# Antibody replacements against Death-on-curing protein

The target is Death-on-curing protein from Pseudomonadota: MSSWRWIRADLVYAVHEIQLARHGGLDGIRDKNAVESALARPEQLDAYGNPKPDTADLAAAYAYGFARNHGFSDGNKRTAWVIARVFLADNGLSLQFSEIDAIHTMESVANGSLEEKQLADWFRQRIV

The starting Fv, with its heavy chain (HC) and light chain (LC) each numbered sequentially: VH: QVQLQESGPGLVKPSETLSLTCTVSGFSISRAYWHWVRQAPGKGLEWLGVIYHDGDTDYNTPFTSRLTISVDTSKNQFSLKLSSVTAADTAVYYCARNSTTSLVHWGQGTLVTVSS VL: EIVLTQSPDFQSVTPKEKVTITCRASQSVSSYLHWYQQKPDQSPKLLIKHATLLQSGIPSRFSGSGSGTDFTLTINSLEAEDAATYYCQQSSDDPWTFGQGTKLEIK

This is the structural model for those sequences.
Amino acid sequence: MSSWRWIRADLVYAVHEIQLARHGGLDGIRDKNAVESALARPEQLDAYGNPKPDTADLAAAYAYGFARNHGFSDGNKRTAWVIARVFLADNGLSLQFSEIDAIHTMESVANGSLEEKQLADWFRQRIV
Amino acid sequence: QVQLQESGPGLVKPSETLSLTCTVSGFSISRAYWHWVRQAPGKGLEWLGVIYHDGDTDYNTPFTSRLTISVDTSKNQFSLKLSSVTAADTAVYYCARNSTTSLVHWGQGTLVTVSS
Amino acid sequence: EIVLTQSPDFQSVTPKEKVTITCRASQSVSSYLHWYQQKPDQSPKLLIKHATLLQSGIPSRFSGSGSGTDFTLTINSLEAEDAATYYCQQSSDDPWTFGQGTKLEIK
Repeated sequence: MSSWRWIRADLVYAVHEIQLARHGGLDGIRDKNAVESALARPEQLDAYGNPKPDTADLAAAYAYGFARNHGFSDGNKRTAWVIARVFLADNGLSLQFSEIDAIHTMESVANGSLEEKQLADWFRQRIV
Repeated sequence: QVQLQESGPGLVKPSETLSLTCTVSGFSISRAYWHWVRQAPGKGLEWLGVIYHDGDTDYNTPFTSRLTISVDTSKNQFSLKLSSVTAADTAVYYCARNSTTSLVHWGQGTLVTVSS
Repeated sequence: EIVLTQSPDFQSVTPKEKVTITCRASQSVSSYLHWYQQKPDQSPKLLIKHATLLQSGIPSRFSGSGSGTDFTLTINSLEAEDAATYYCQQSSDDPWTFGQGTKLEIK
């Protein structure tokens, strides 16, 4: 049994910095617990989840957590998307998607109209 | 290039109010959080507090009754007022830009001496 | 408040040597630990952020490691220009605090 390659905290901060440099927005973090919770949730889901999560569930847990927990002042949505993609890539998986569809989906996560389970199904349908 | 420059009187009398301004250039003050840090001569660094873009503040505990940090977005400046100063407040005062949770850009520092 | 204790307080070193400076936190700061360099009569300069991330423009001979309570700044081949005081700083809890500093001098 192989364990997943998990996202490291230093990677999250590096990704966030890049997203702000490219897209602008307020630079800061006011809720460090929210960032730590978003990092911890996929590992907790894997350790204690029933049924056992698949890679789509874990990618969705990352993306949903970072997009919804609002740990960063800005750039949460873009950071969430990149982190989920890095998780899949680090675990040998590819994602097939249109940019417009991905943007719409992440906007729906951020505004609360798409739930984590629905996001997992979205990823599951697009993993190749 | 992001630059921060402290300005204000270098000499303040005991019991009076120390007042400093940090002028920010090359970066909009509304895009980050801003800190004041001081360093007494020959001593280490002491965090004073932070102002958020919305005007909310957090102050180091010993300073909560004497410290006011404020922002003027129209001038791209933020300011520090420290009331009831004593010789213990003699220090180099730095302003600094918050990036995520670290202090990425610092002003040159200005020495404020509290003396009669 | 979280106390950061650096070791050593002072070190006199020869160029090209490897230098290690430690910072121990009184409670876990996770990865919210940063390193600054301050040369005489200058403002502090960010070297390492979030325990391990090298700040843009900082030479690759500088590196950081650790998490939780024990952190290390390493200079792999000391250069004369590295003579300075080094500070760790935590941003895990308010108030933000700095270590007492480690002064490096060149022999």

All structures and outcomes here are computed predictions, not laboratory measurements.

1. What do HC T101S in CDR-H3 and LC Y32F in CDR-L1 do to the starting design? They are predicted to stabilize the complex, so this becomes the template for further replacements. HC S101 largely gives up threonine's packing against target I29 and K32. LC F32 loses hydrogen bonds to target Y13 and E36, but still rests against Y13, K32 and E36 and now reaches I29. The ring may matter more than its hydroxyl, though neither replacement is tested alone.

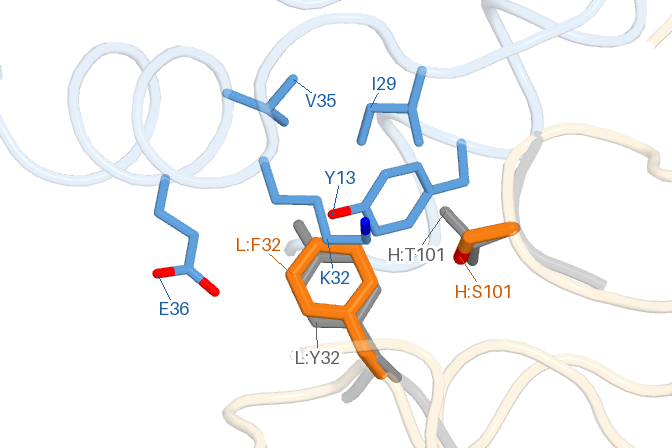
LC Y32F and HC T101S near target Y13, I29, K32 and E36, with old side chains gray, new ones orange and target residues blue. Each close-up shows one of several predicted models, with close polar atoms joined by dashes; some don't hold up in repeat predictions, and the text doesn't count them.

2. How does CDR-L3 respond to LC S92K and LC W96Y? The complex is predicted to be more stable, and both enter the template. LC Y96 hydrogen-bonds to target K32, where tryptophan had no lasting contact, while LC K92 only grazes target K32, N33 and E36. A hydroxyl suits lysine's amino group, which plausibly helps.

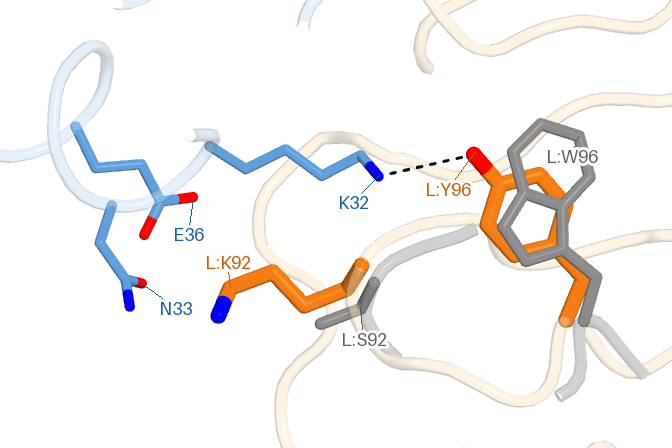
LC S92K and LC W96Y beside target K32, N33 and E36.

3. What follows from HC A32S, HC Y33F, HC L103F and LC S31F? Destabilization is predicted, and the template stays. In CDR-H1, HC F33 lies against target L26 and G28 but lacks the hydroxyl that bonded to S73. That loss may outweigh LC F31's new packing on target A9. The other replacements leave their contacts unchanged.

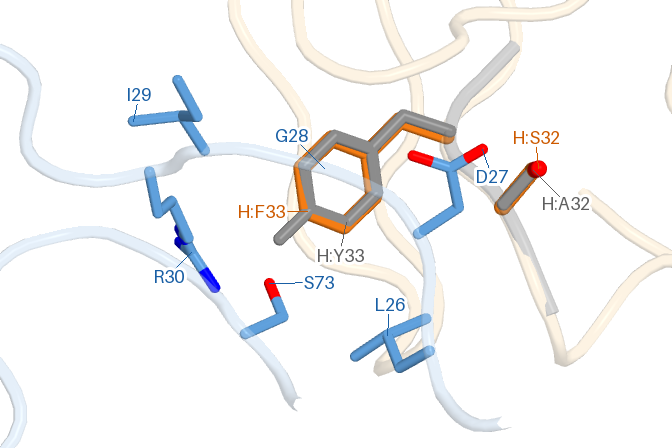
HC Y33F and HC A32S with target L26, D27, G28 and S73.

4. Do HC N98E in CDR-H3 and LC Q55N in CDR-L2 change anything? This pair is predicted to destabilize the complex and is dropped. HC 98 only skims target D27, and LC 55 has no persistent contact. Elsewhere, LC F32 leaves target I29, and LC L53 leaves target D10 and Y13, so the effect may be indirect.

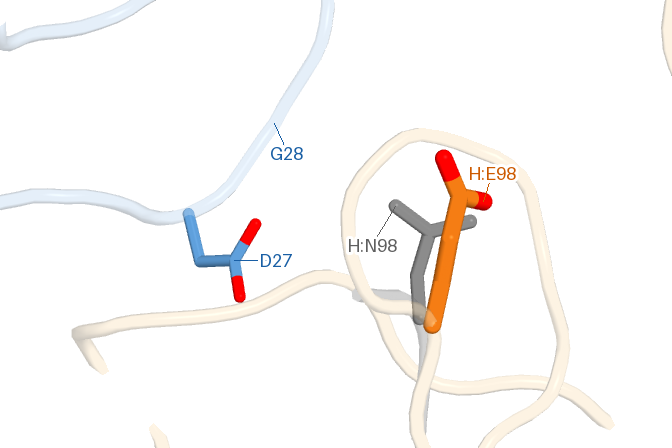
HC N98E beside target D27 and G28.

5. What if HC I29V and LC L33V shorten a side chain in each chain's first CDR? Predicted stability is essentially unchanged, and the template stands. Neither position engages the target before or after. LC L53 loses its packing against target Y13, which therefore seems dispensable.

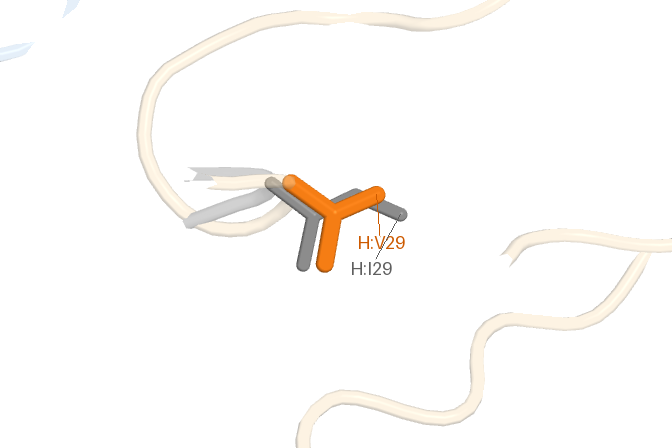
HC I29V, with no target residue near enough to draw.

6. How does the template take HC R31Y, HC D56L, LC S91R and LC Y96R? They are predicted to destabilize the complex severely and are discarded. No reliable bound arrangement emerges, so the new contacts are unknown. In the template, the LC S91 backbone and LC Y96 both hydrogen-bond to target K32, and arginines there could crowd and repel that lysine.

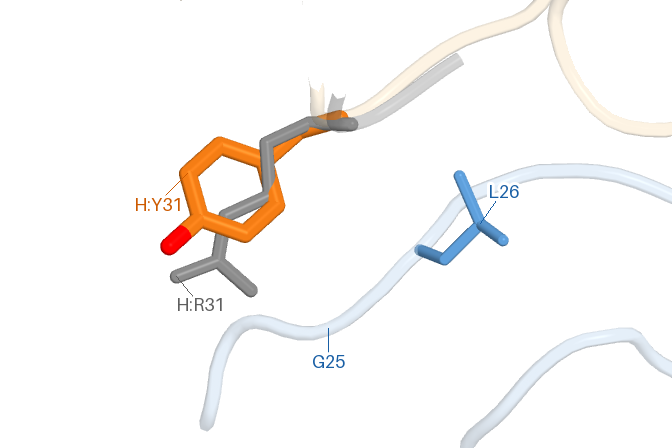
HC R31Y near target G25 and L26.

7. What happens with HC Y33F, HC S101I, LC S31T and LC L53Y? A large destabilization is predicted, so none is kept. HC F33 again lacks the bond to target S73, and LC Y53 retains target A14 but loses D10 and Y13. HC I101 presses on target Y13 and I29, perhaps displacing LC F32 from the latter. The cost cannot be assigned to any one replacement.

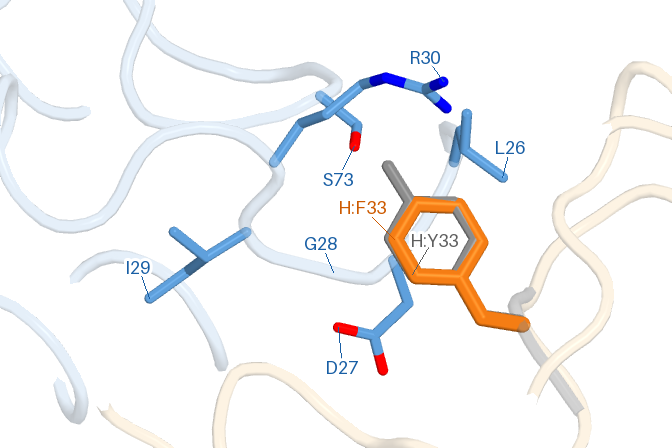
HC Y33F with target L26, G28 and S73.

8. Where do HC T100H in CDR-H3 and LC S30Y in CDR-L1 lead? The predicted complex is much less stable, and the template holds. The variant cannot be placed with confidence. Previously, HC T100 sat against target I29 with a backbone hydrogen bond to D27, and LC S30 bonded to target E36. Rings may be too bulky for these sites.

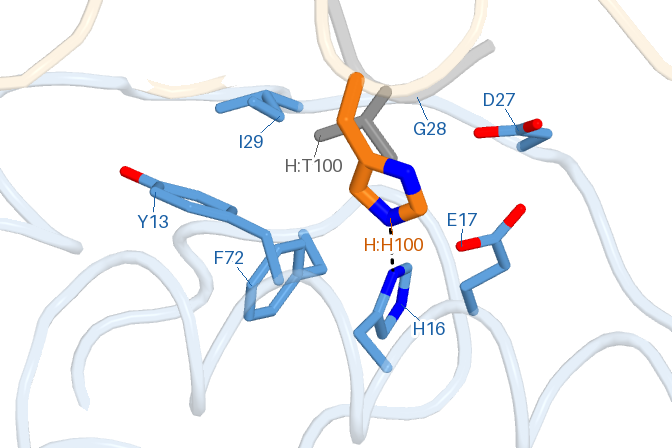
HC T100H among target Y13, H16, E17, D27, I29 and F72.

9. What is the effect of HC A32H in CDR-H1 with HC S99Y in CDR-H3? Together they are predicted to destabilize the complex and are set aside. HC H32 packs against target D27. HC Y99 trades serine's hydrogen bond to target D27 for packing on D27 and E17 and a bond to the E17 backbone. Other HC residues gain contacts too, so the contacts do not readily explain the result, unless the serine bond is especially valuable.

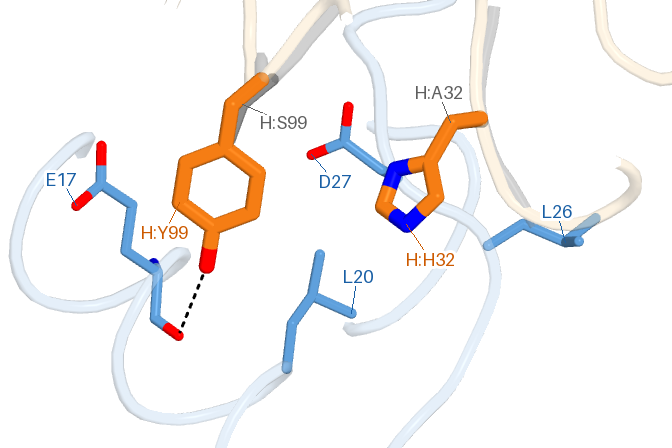
HC S99Y and HC A32H near target E17, L20, L26 and D27.

10. How do HC I29V, HC D56G, HC N98E and LC D94N fare together? This round is predicted to stabilize the complex, and all four join the template. Only HC E98 touches the target, lightly, at D27. Elsewhere, LC K92 gains a salt bridge to target E36, a possible indirect benefit. LC F32 loses target I29 and LC L53 loses target Y13, as in round 4, so neither those losses nor HC N98E need be harmful.

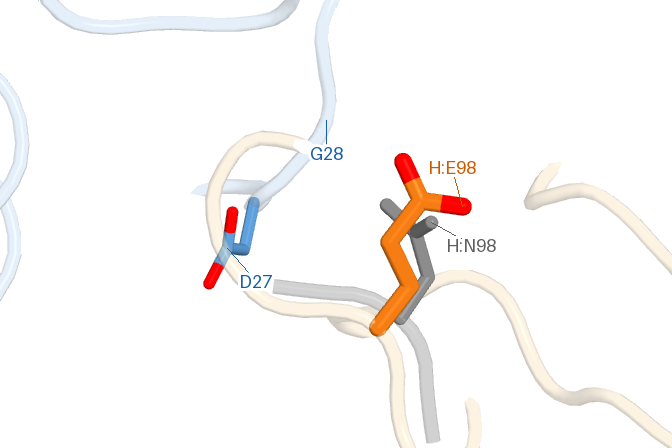
HC N98E next to target D27 and G28.

11. What comes of HC R97N, HC T100W, LC S31Y and LC L53H? The prediction is a sharply destabilized complex, leaving the template as it is. There is no dependable structure to inspect. However, asparagine cannot reproduce the HC R97 salt bridge to target D27, and tryptophan may overfill HC 100, as histidine may have in round 8.

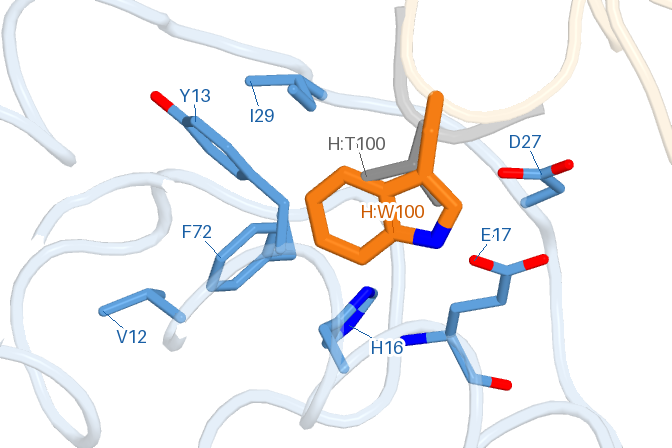
HC T100W among target Y13, H16, D27, I29 and F72.

12. Does it matter if each first CDR changes, through HC R31T and LC S31V? It does: they are predicted to destabilize the complex greatly and are not retained. HC T31 keeps the backbone pairing with target D27 and packs against L26, but loses arginine's hydrogen bond to the G25 backbone. LC V31 settles against target A9 and Y13, while target E36 loses both its LC F32 packing and its LC K92 salt bridge. The added packing apparently cannot repay these losses.

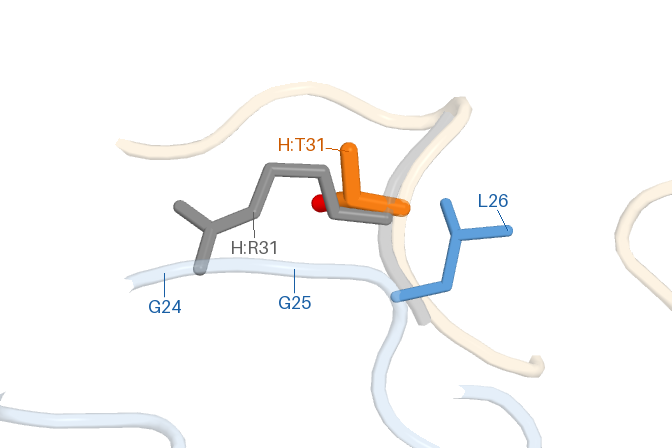
HC R31T beside target G24, G25 and L26.

13. How does CDR-L2 respond to LC H50L and LC L53R? Strong destabilization is predicted, and the template remains. LC L50 still meets target Y13, and LC R53 keeps target D10 and A14 while adding a salt bridge to E17. But HC T100 shifts its contacts from target D27 and I29 to E17, and LC T52 loses its bond to target D10. A locally attractive charge pair seems to come with costly rearrangement.

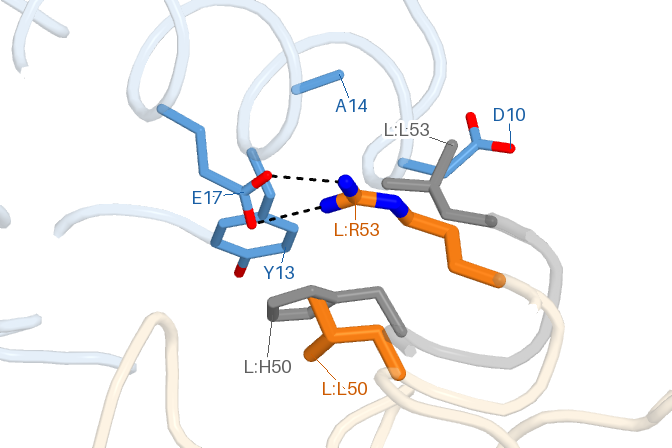
LC L53R and LC H50L facing target D10, Y13, A14 and E17.

14. What do the acidic replacements LC L53E and LC K92D bring? They are predicted to destabilize the complex markedly, so neither is adopted. LC E53 gives up leucine's packing on target D10 and A14 and sits near the like charge of E17. LC D92 loses lysine's hydrogen bond to target N33 and salt bridge to E36. Both probably suit this acidic surface poorly.

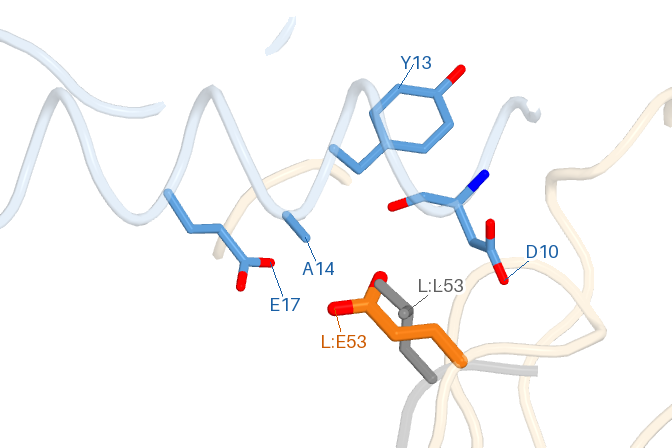
LC L53E facing target D10, Y13, A14 and E17.

15. What results from HC A32T, HC E98L, HC S99K and LC H50M? Predicted stability falls steeply, and the template is kept. No trustworthy binding mode is found, so the cause is uncertain. Candidates include removing the HC S99 hydroxyl beside target D27 and the LC H50 ring that rested on target Y13.

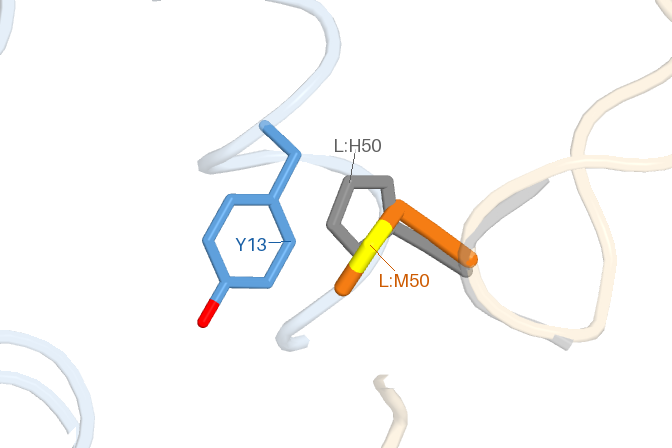
LC H50M beside target Y13.

The best design is the round 10 template, predicted to form a far more stable complex than the start. It carries HC I29V, D56G, N98E and T101S with LC Y32F, S92K, D94N and W96Y: VH: QVQLQESGPGLVKPSETLSLTCTVSGFSVSRAYWHWVRQAPGKGLEWLGVIYHDGGTDYNTPFTSRLTISVDTSKNQFSLKLSSVTAADTAVYYCARESTSSLVHWGQGTLVTVSS VL: EIVLTQSPDFQSVTPKEKVTITCRASQSVSSFLHWYQQKPDQSPKLLIKHATLLQSGIPSRFSGSGSGTDFTLTINSLEAEDAATYYCQQSKDNPYTFGQGTKLEIK

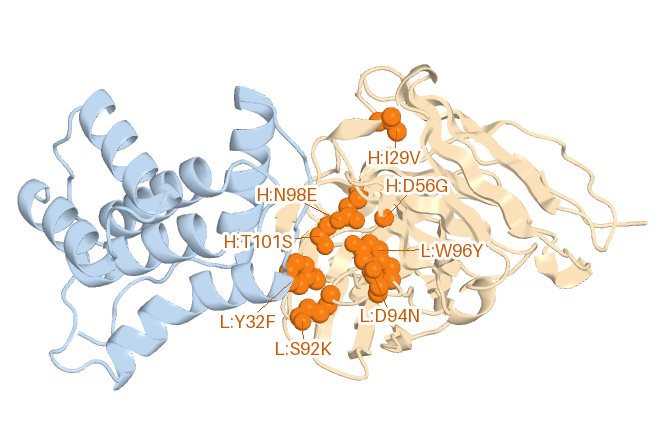
The whole final complex, with the target pale blue, the binder pale orange and side chains that differ from the start as orange spheres.

What does this target want from a binder? Since replacements always come in groups, preferences at single positions are inferences. At the target loop around D27, the predictions favor polar partners: HC R97 for a salt bridge, and small HC S99 and HC T100 for hydrogen bonds, the latter also packing against target Y13 and I29. They also favor HC R31 reaching the target G25 backbone and the HC Y33 hydroxyl bonding to target S73.

Along the target's helices, the predictions favor an aromatic LC F32 against target Y13, K32 and E36, neutral hydrogen-bond partners at LC 91 and LC 96 for target K32, and LC S30 and a positive LC K92 for target E36. In CDR-L2, they favor keeping LC H50 on target Y13 and LC L53 on target D10 and A14. They disfavor combinations that put rings at HC 99 or HC 100, arginines beside target K32, acids facing target E17 or E36, or charged or aromatic side chains at LC 53.